# Side-chain recognition at the surface of an anti-sigma factor antagonist

The target is an anti-sigma factor antagonist from Thermotogales.

Target sequence: MQKSVMGDVVKFVIPEELELTNAQQIKKMIYEDAFEKGFKKVILDFSKTKYIDSTGLGVMVAIHKQALMNAGAVVFLHLDSNIKNLLKMTALDRILNIYDNEEEAVEFLNK

Starting minibinder sequence: SLQEAFEEFVRAVIDRVDPEDFARFAMEVRDVFLAVKANPGEAAEEAAAERIYRLFRRFGDEDLADRFREHYERLR

Backbone model:
């Protein structure tokens, strides 16, 4: 999974699928490489992601809640329209920090 | 609308349950709204409201579910 560090912001590029077979490993990598290293500002880039299942959705919620517990935030960047529709039907679009522009995502995180 | 009423109470569930349980809750909610979309009508919406009530009761509590139902009835 691709990772990049931009000052005090860490960005992870999520693979084409976030689902039962890879969700826990992806969660573990994000916990180890962001939260355990003291990053409070996280971008999850979904530009390659076409599919998520319930396990993947649970990981998104878990990372969101952990970032808040650390007095930080996570942004969900470049979600495709099918994933956005799922979030809207479940009202997660009112809870999660969703952006389609990386510059705006960084500005949100730096507030 | 039923969607609007649902949205007013979902945060209480996310704050209450762990992420895996919230994901199960969310996917059942998705199924409810997809069913209404597939067969729109008053009967489908009433059945959906009952299913949402039961989901709030199951993943939340009876008070949360009752508050959802009261709010939805005001919006109808």
């Amino acid at each position: 999974m691709q990772k990049s560090v931009m000052g005090d912001v860490v960005k992870f590029v999520i693979p084409e699928e976030l689902e039962l077979t890879n969700a826990q490993q992806i969660k573990k990598m994000i916990y180890e490489d962001a939260f355990e290293k003291g990053f409070k500002k996280v971008i999850l880039d979904f530009s390659k992601t076409k599919y998520i299942d319930s396990t993947g959705l649970g990981v998104m919620v878990a990372i969101h809640k952990q970032a808040l517990m650390n007095a930080g935030a996570v942004v969900f960047l470049h979600l495709d329209s099918n994933i956005k529709n799922l979030l809207k039907m479940t009202a997660l679009d009112r809870i999660l920090n969703i952006y389609d522009n990386e510059e705006e995502a960084v500005e949100f995180l730096n507030k | 609308s039923l969607q609007e009423a649902f949205e007013e109470f979902v945060r209480a569930v996310i704050d209450r349950v762990d992420p895996e349980d919230f994901a199960r809750f969310a996917m059942e909610v998705r199924d409810v709204f997809l069913a209404v979309k597939a067969n729109p009508g008053e009967a489908a919406e009433e059945a959906a409201a009952e299913r949402i009530y039961r989901l709030f009761r199951r993943f939340g509590d009876e008070d949360l579910a009752d508050r959802f139902r009261e709010h939805y009835e005001r919006l109808r």

All structures and binding outcomes described here are computer predictions, not measurements.

## E7V and A23L

Together, E7V and A23L likely disfavor complex formation strongly. In the starting binder, Glu7 on the first helix forms salt bridges with the target's Lys88 and Arg94, while Ala23 on the second rests against the target's Leu57. Valine removes the charge and leucine adds bulk. The candidate has no reliable bound structure, so the cause stays open, and the starting sequence remains the working design.

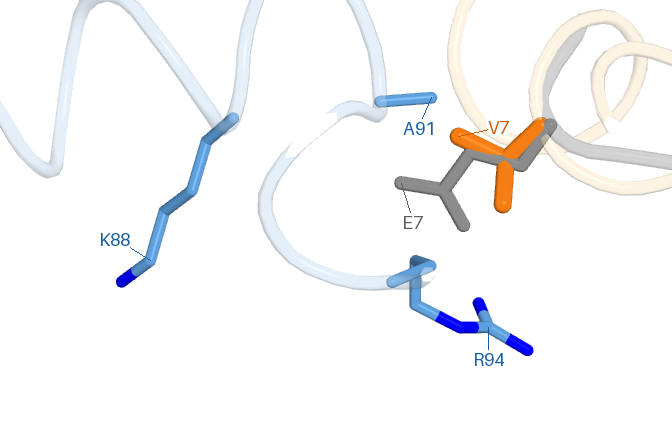
E7V beside the target's Lys88, Ala91 and Arg94, with the old side chain gray, the new one orange and target residues blue. The close-ups each come from a single predicted structure, whose polar contacts are dashed; the text follows the consensus of the predictions, so the two can differ.

## P19Y and F22V

With P19Y and F22V, both on the second helix, predicted binding worsens sharply. Tyr19 keeps proline's contacts with the target's Gly58, Val61 and Ala62 and adds a hydrogen bond to its Lys27. Val22, however, loses phenylalanine's reach to the target's Leu92, and the binder's Ile14 leaves Val61. Poorer nonpolar packing may outweigh the new bond. Neither mutation is kept.

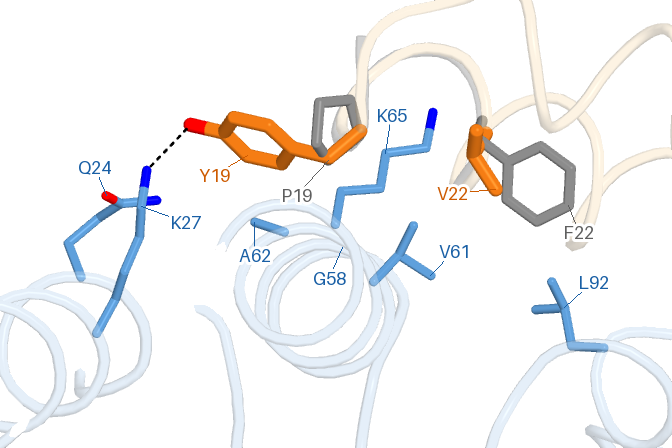
P19Y and F22V with the target's Lys27, Gly58, Val61, Ala62 and Leu92.

## F6A and A23V

On this prediction, F6A with A23V would make binding much weaker. Phe6, on the first helix, covers the target's Thr90 and Ala91, whereas alanine makes no lasting contact. Val23 retains the target's Leu57 and adds Ser54. Losing the ring is a plausible cause, though crowding by valine cannot be excluded. The pair is discarded.

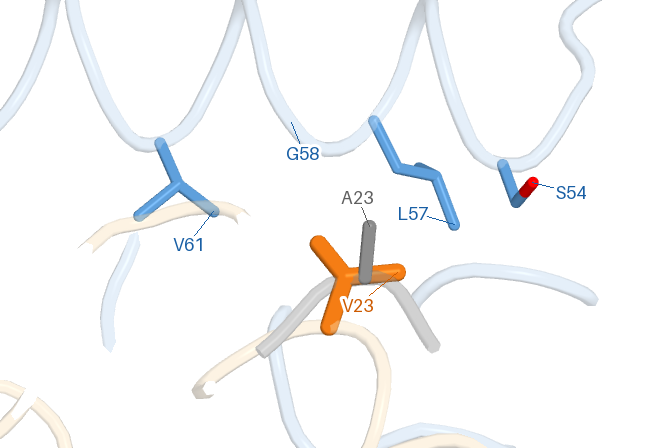
A23V near the target's Ser54, Leu57, Gly58 and Val61.

## F22Y

Predicted affinity after F22Y is greatly reduced. The added hydroxyl comes with a hydrogen bond to the target's Thr90 backbone, but the ring loses the target's Val61, as does the binder's Ile14. A hydroxyl must shed water to enter a nonpolar site, and here it may also disturb the neighboring packing. Phe22 stays.

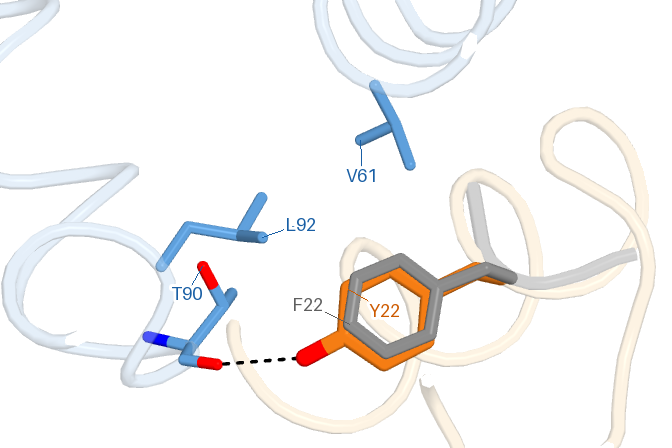
F22Y among the target's Val61, Thr90 and Leu92.

## F6Y

With F6Y introduced, the computed affinity rises. Tyr6 preserves the ring's packing against the target's Thr90 and Ala91 and adds a hydrogen bond to the Thr90 backbone. The chemical change is the same as at position 22, but here the bond appears to come without a cost in packing. F6Y enters the working design.

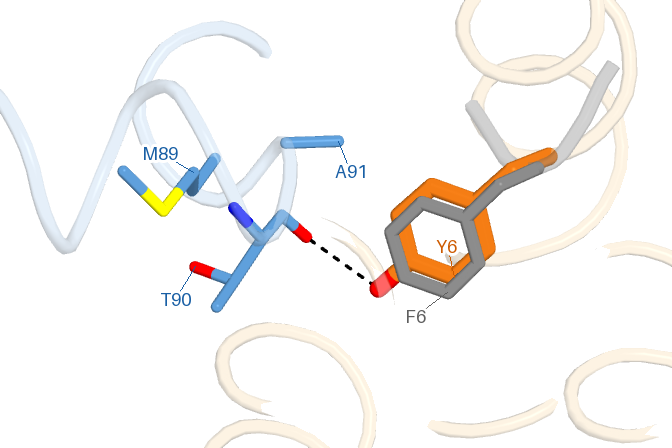
F6Y beside the target's Met89, Thr90 and Ala91.

## E7M and F22Y

Combining E7M with F22Y is predicted to hurt binding badly. Met7 still lies against the target's Ala91 and Arg94 but cannot form glutamate's salt bridge. Tyr22 again bonds to the target's Thr90 backbone, and the binder's Ile14 again loses the target's Val61. Since F22Y was already costly alone, the share due to methionine is uncertain. Both are set aside.

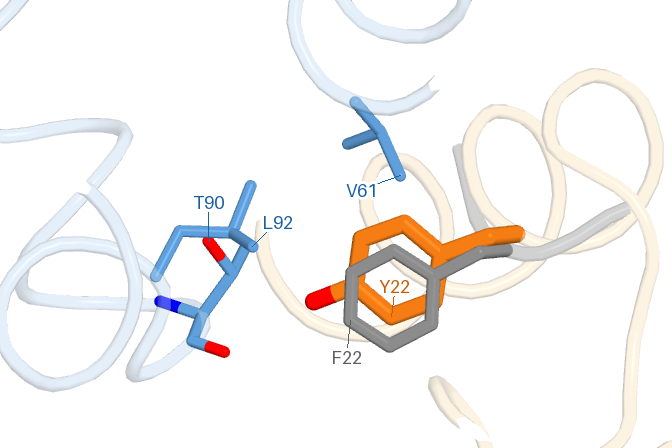
F22Y with the target's Val61, Thr90 and Leu92.

## R11F and L34N

R11F and L34N together likely disfavor complex formation. On the first helix, Arg11 donates a hydrogen bond to the target's Arg94 backbone, which phenylalanine replaces with packing against Arg94 and Ile95. On the second, Asn34 still meets the target's Met89, though an amide is a less natural partner for methionine than leucine is. Either exchange could explain the decline, and neither is retained.

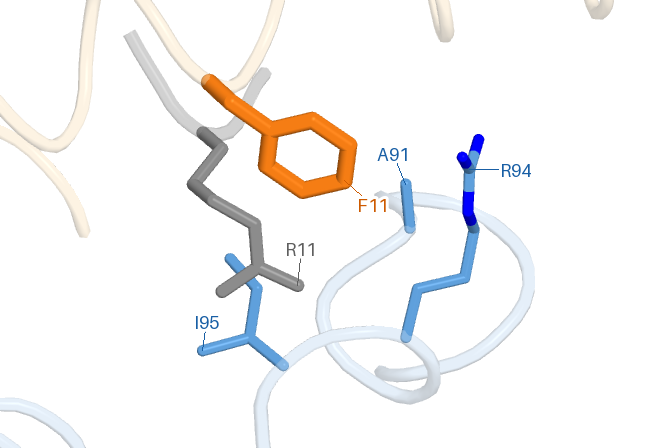
R11F near the target's Ala91, Arg94 and Ile95.

## A23D and L34I

For A23D with L34I, modelled binding worsens greatly, and no dependable complex emerges. Aspartate puts a charge where alanine meets the target's nonpolar Leu57, which seems more disruptive than exchanging leucine for its isomer beside the target's Met89. The pair cannot confirm that inference, and the working design is unchanged.

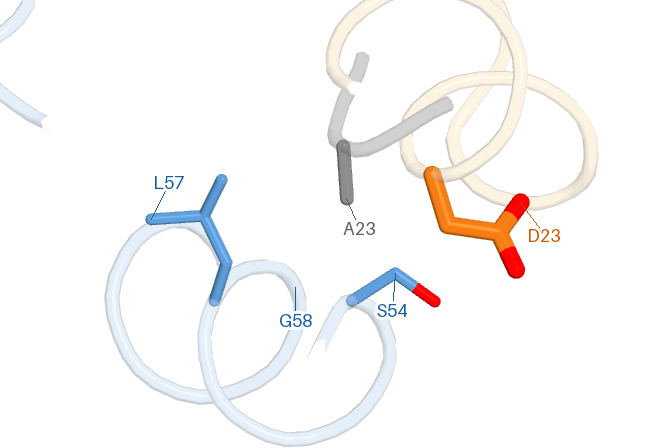
A23D, laid onto the earlier design's pose, with the target's Ser54, Leu57 and Gly58.

## E7I

By this prediction, E7I would make binding weaker. Isoleucine still touches the target's Arg94 but gives up both the salt bridge to it and the contact with the target's Ala91. This single mutation suggests that nonpolar contact is a poor substitute for charge pairing here, in keeping with the valine and methionine candidates. Glu7 stays.

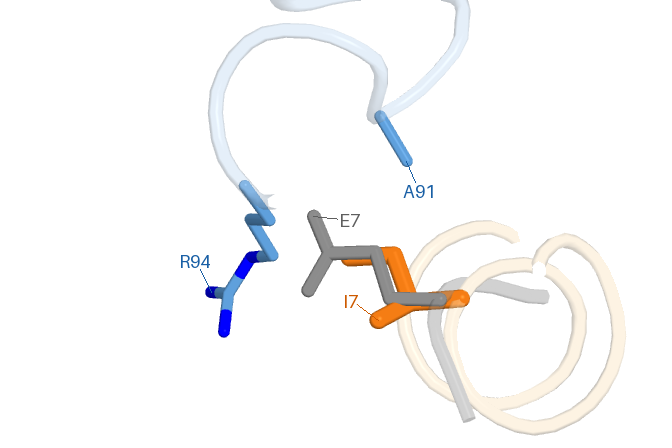
E7I beside the target's Ala91 and Arg94.

## A26Y and F33W

Expected affinity after A26Y and F33W, both on the second helix, is much reduced. Ala26 touches the target's Thr90, and tyrosine extends this to Leu57 and a hydrogen bond with the Leu86 backbone. Trp33, like phenylalanine, only grazes the target's Met89. Meanwhile, the binder's Ile14 loses the target's Val61 and Ile95, suggesting that the added bulk shifts the binder. Neither mutation is adopted.

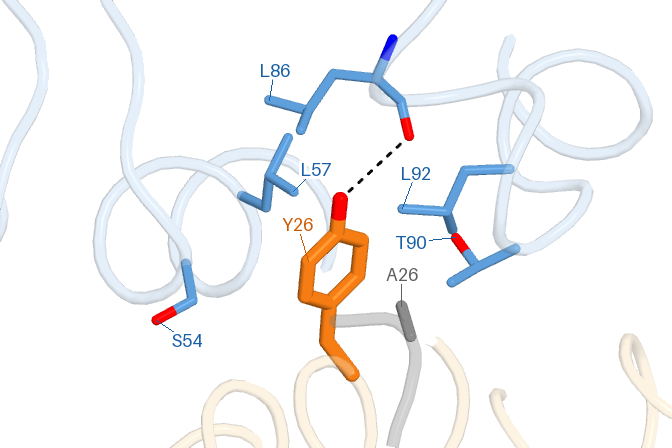
A26Y among the target's Ser54, Leu57, Leu86, Thr90 and Leu92.

## P19I and F33D

With P19I and F33D introduced, predicted affinity falls steeply. Isoleucine replaces the compact proline ring that sits against the target's Gly58, Val61 and Ala62, while aspartate brings a charge near the target's Met89. The candidate yields no trustworthy bound structure to show which matters more, and it is dropped.

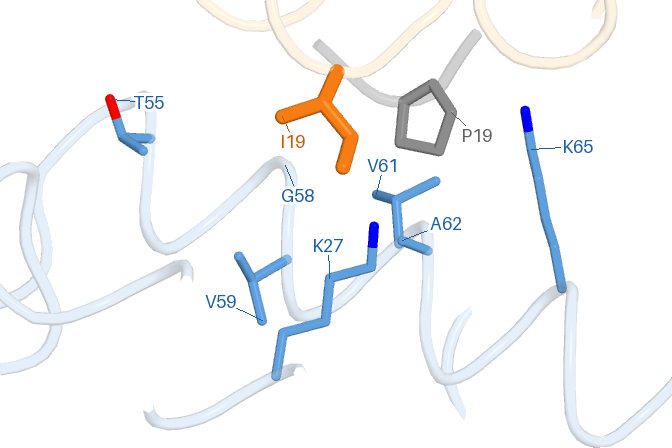
P19I with the target's Gly58, Val61, Ala62 and their neighbors.

## V10Y

The V10Y change is predicted to be roughly neutral for binding. Val10, on the first helix, touches the target's Ile95. Tyrosine keeps that contact, packs against the target's Ala91 and hydrogen-bonds to its backbone. However, the binder's Tyr6 and Glu7 lose their contacts with Ala91, and its Gln3 loses a bond to the target's Lys88 backbone. Gains and losses may cancel, and the working design keeps Val10.

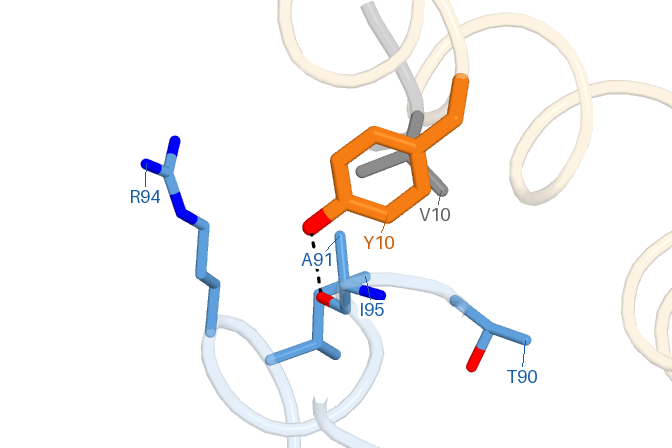
V10Y beside the target's Thr90, Ala91, Arg94 and Ile95.

## V10A and I14T

V10A with I14T likely disfavors complex formation markedly. Ala10 no longer reaches the target's Ile95. One helical turn along, Thr14 preserves the binder's backbone hydrogen bond to the target's Lys65 but loses isoleucine's packing on Val61 and Ile95. Shrinking both side chains probably leaves this nonpolar patch poorly covered. The pair is not kept.

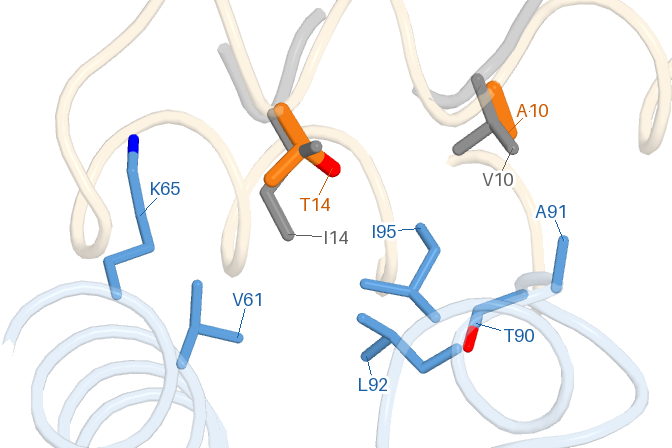
V10A and I14T with the target's Val61, Lys65, Ala91 and Ile95.

## V10A and D15S

When V10A is paired with D15S, computed binding worsens considerably. Ala10 again loses the target's Ile95 and merely brushes Ala91. Position 15 has only marginal contact with the target's Lys65 as either aspartate or serine. The recurring loss at position 10 is the likelier cause, although removing a negative charge near lysine may contribute. Both mutations are discarded.

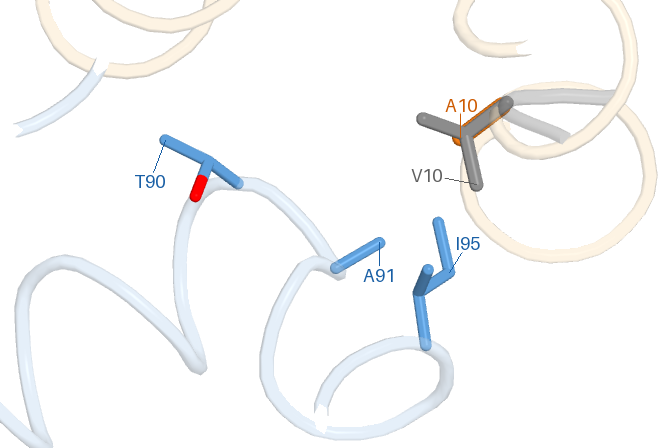
V10A near the target's Thr90, Ala91 and Ile95.

## Y6D and R30H

On this prediction, Y6D with R30H would make binding far weaker. Aspartate removes the ring that packs on the target's Thr90 and Ala91. Histidine shortens the second-helix side chain that lies against the target's Leu86, a reminder that arginine offers a hydrocarbon stem as well as a charge. With no credible bound structure, the effects cannot be separated. The working design stands.

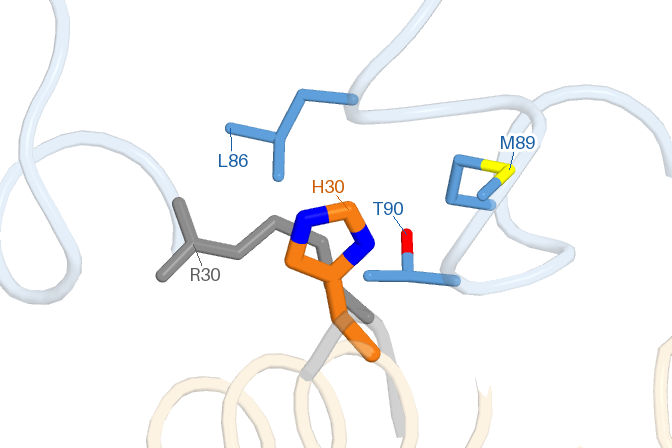
R30H beside the target's Leu86, Met89 and Thr90.

## A26M

Predicted affinity after A26M is sharply reduced. Despite its length, methionine contacts only the target's Thr90, as alanine does, and the binder's neighboring Met27 loses the target's Leu86. The flexible chain may take up space without finding a complementary fit, though these small contact changes do not fully explain so large a decline. The mutation is not retained.

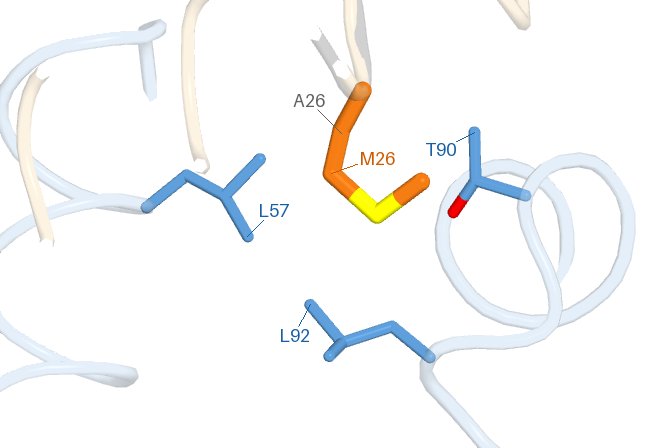
A26M among the target's Leu57, Thr90 and Leu92.

## V10Y and A26L

With V10Y and A26L introduced, modelled affinity rises. Tyr10 again bonds to the target's Ala91 backbone and packs on Ala91 and Ile95. Leu26 extends alanine's contact with the target's Thr90 to Leu57 and Leu92. Because V10Y alone was about neutral, leucine appears to supply the gain, at least alongside Tyr10. Its compact, branched shape may fit where methionine and tyrosine do not. Both mutations join the working design.

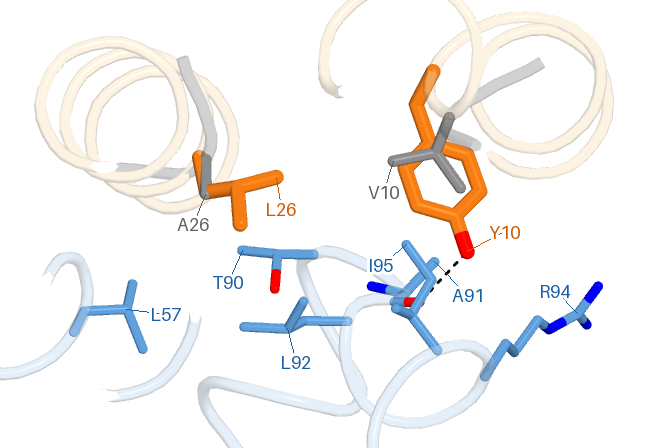
V10Y and A26L with the target's Leu57, Thr90, Ala91, Leu92 and Ile95.

## I14Y and A23G

The combination of I14Y and A23G is predicted to help binding. Tyr14 keeps the backbone hydrogen bond to the target's Lys65 and the packing on Lys65 and Ile95, and it reaches Val61, which Ile14 no longer does in the working design. Gly23 gives up alanine's packing on the target's Leu57, as does the binder's Leu26, while its Pro19 regains the target's Gly58. The broader ring, a closer approach allowed by glycine, or both may be responsible. Both are carried forward.

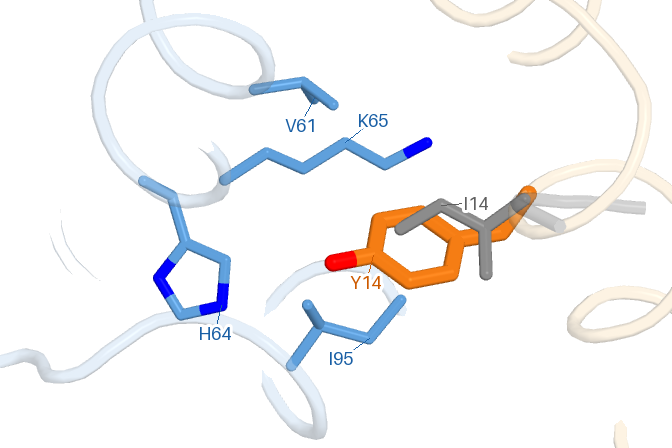
I14Y beside the target's Val61, His64, Lys65 and Ile95.

## The resulting design

The best design carries F6Y, V10Y, I14Y, A23G and A26L. It is predicted to bind far better than the starting sequence, and its interface is modelled with confidence.

Final sequence: SLQEAYEEFYRAVYDRVDPEDFGRFLMEVRDVFLAVKANPGEAAEEAAAERIYRLFRRFGDEDLADRFREHYERLR

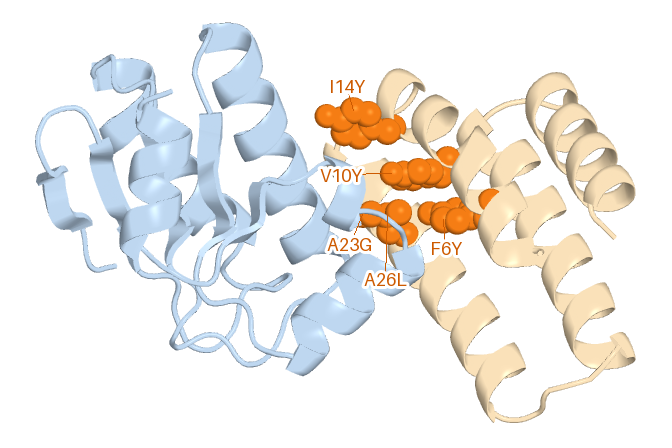
The whole final complex, with the target pale blue, the binder pale orange and the side chains that differ from the start as orange spheres.

## What this target wants from a binder

Along the binder's first helix, the predictions favor a row of large side chains. Tyr6 and Tyr10 combine packing with hydrogen bonds to the target's backbone at Thr90 and Ala91, and Tyr14 covers the target's Val61, Lys65 and Ile95. Of these, only Tyr6 shows a gain on its own. Beside them, the target's Arg94 is best served by a salt bridge from Glu7 and, less certainly, a backbone hydrogen bond from Arg11.

Along the second helix, the predictions favor closely fitted, mostly nonpolar residues: Pro19 against the target's Gly58, Val61 and Ala62, Phe22 against Val61, and Leu26 against Thr90 and Leu92. Position 23 seems to need glycine or alanine, although it was only varied in pairs. The binder's Met27, Arg30, Phe33 and Leu34 complete the interface over the target's Ser54, Leu57, Leu86 and Met89.

The single mutations argue against a hydroxyl on the ring at position 22, methionine at 26 and loss of the charge at 7. The paired ones also caution against shrinking positions 6, 10 and 14 or enlarging 23. Overall, the predictions favor a new hydrogen bond or a larger side chain when it adds to the packing already in place, and seldom when it displaces that packing.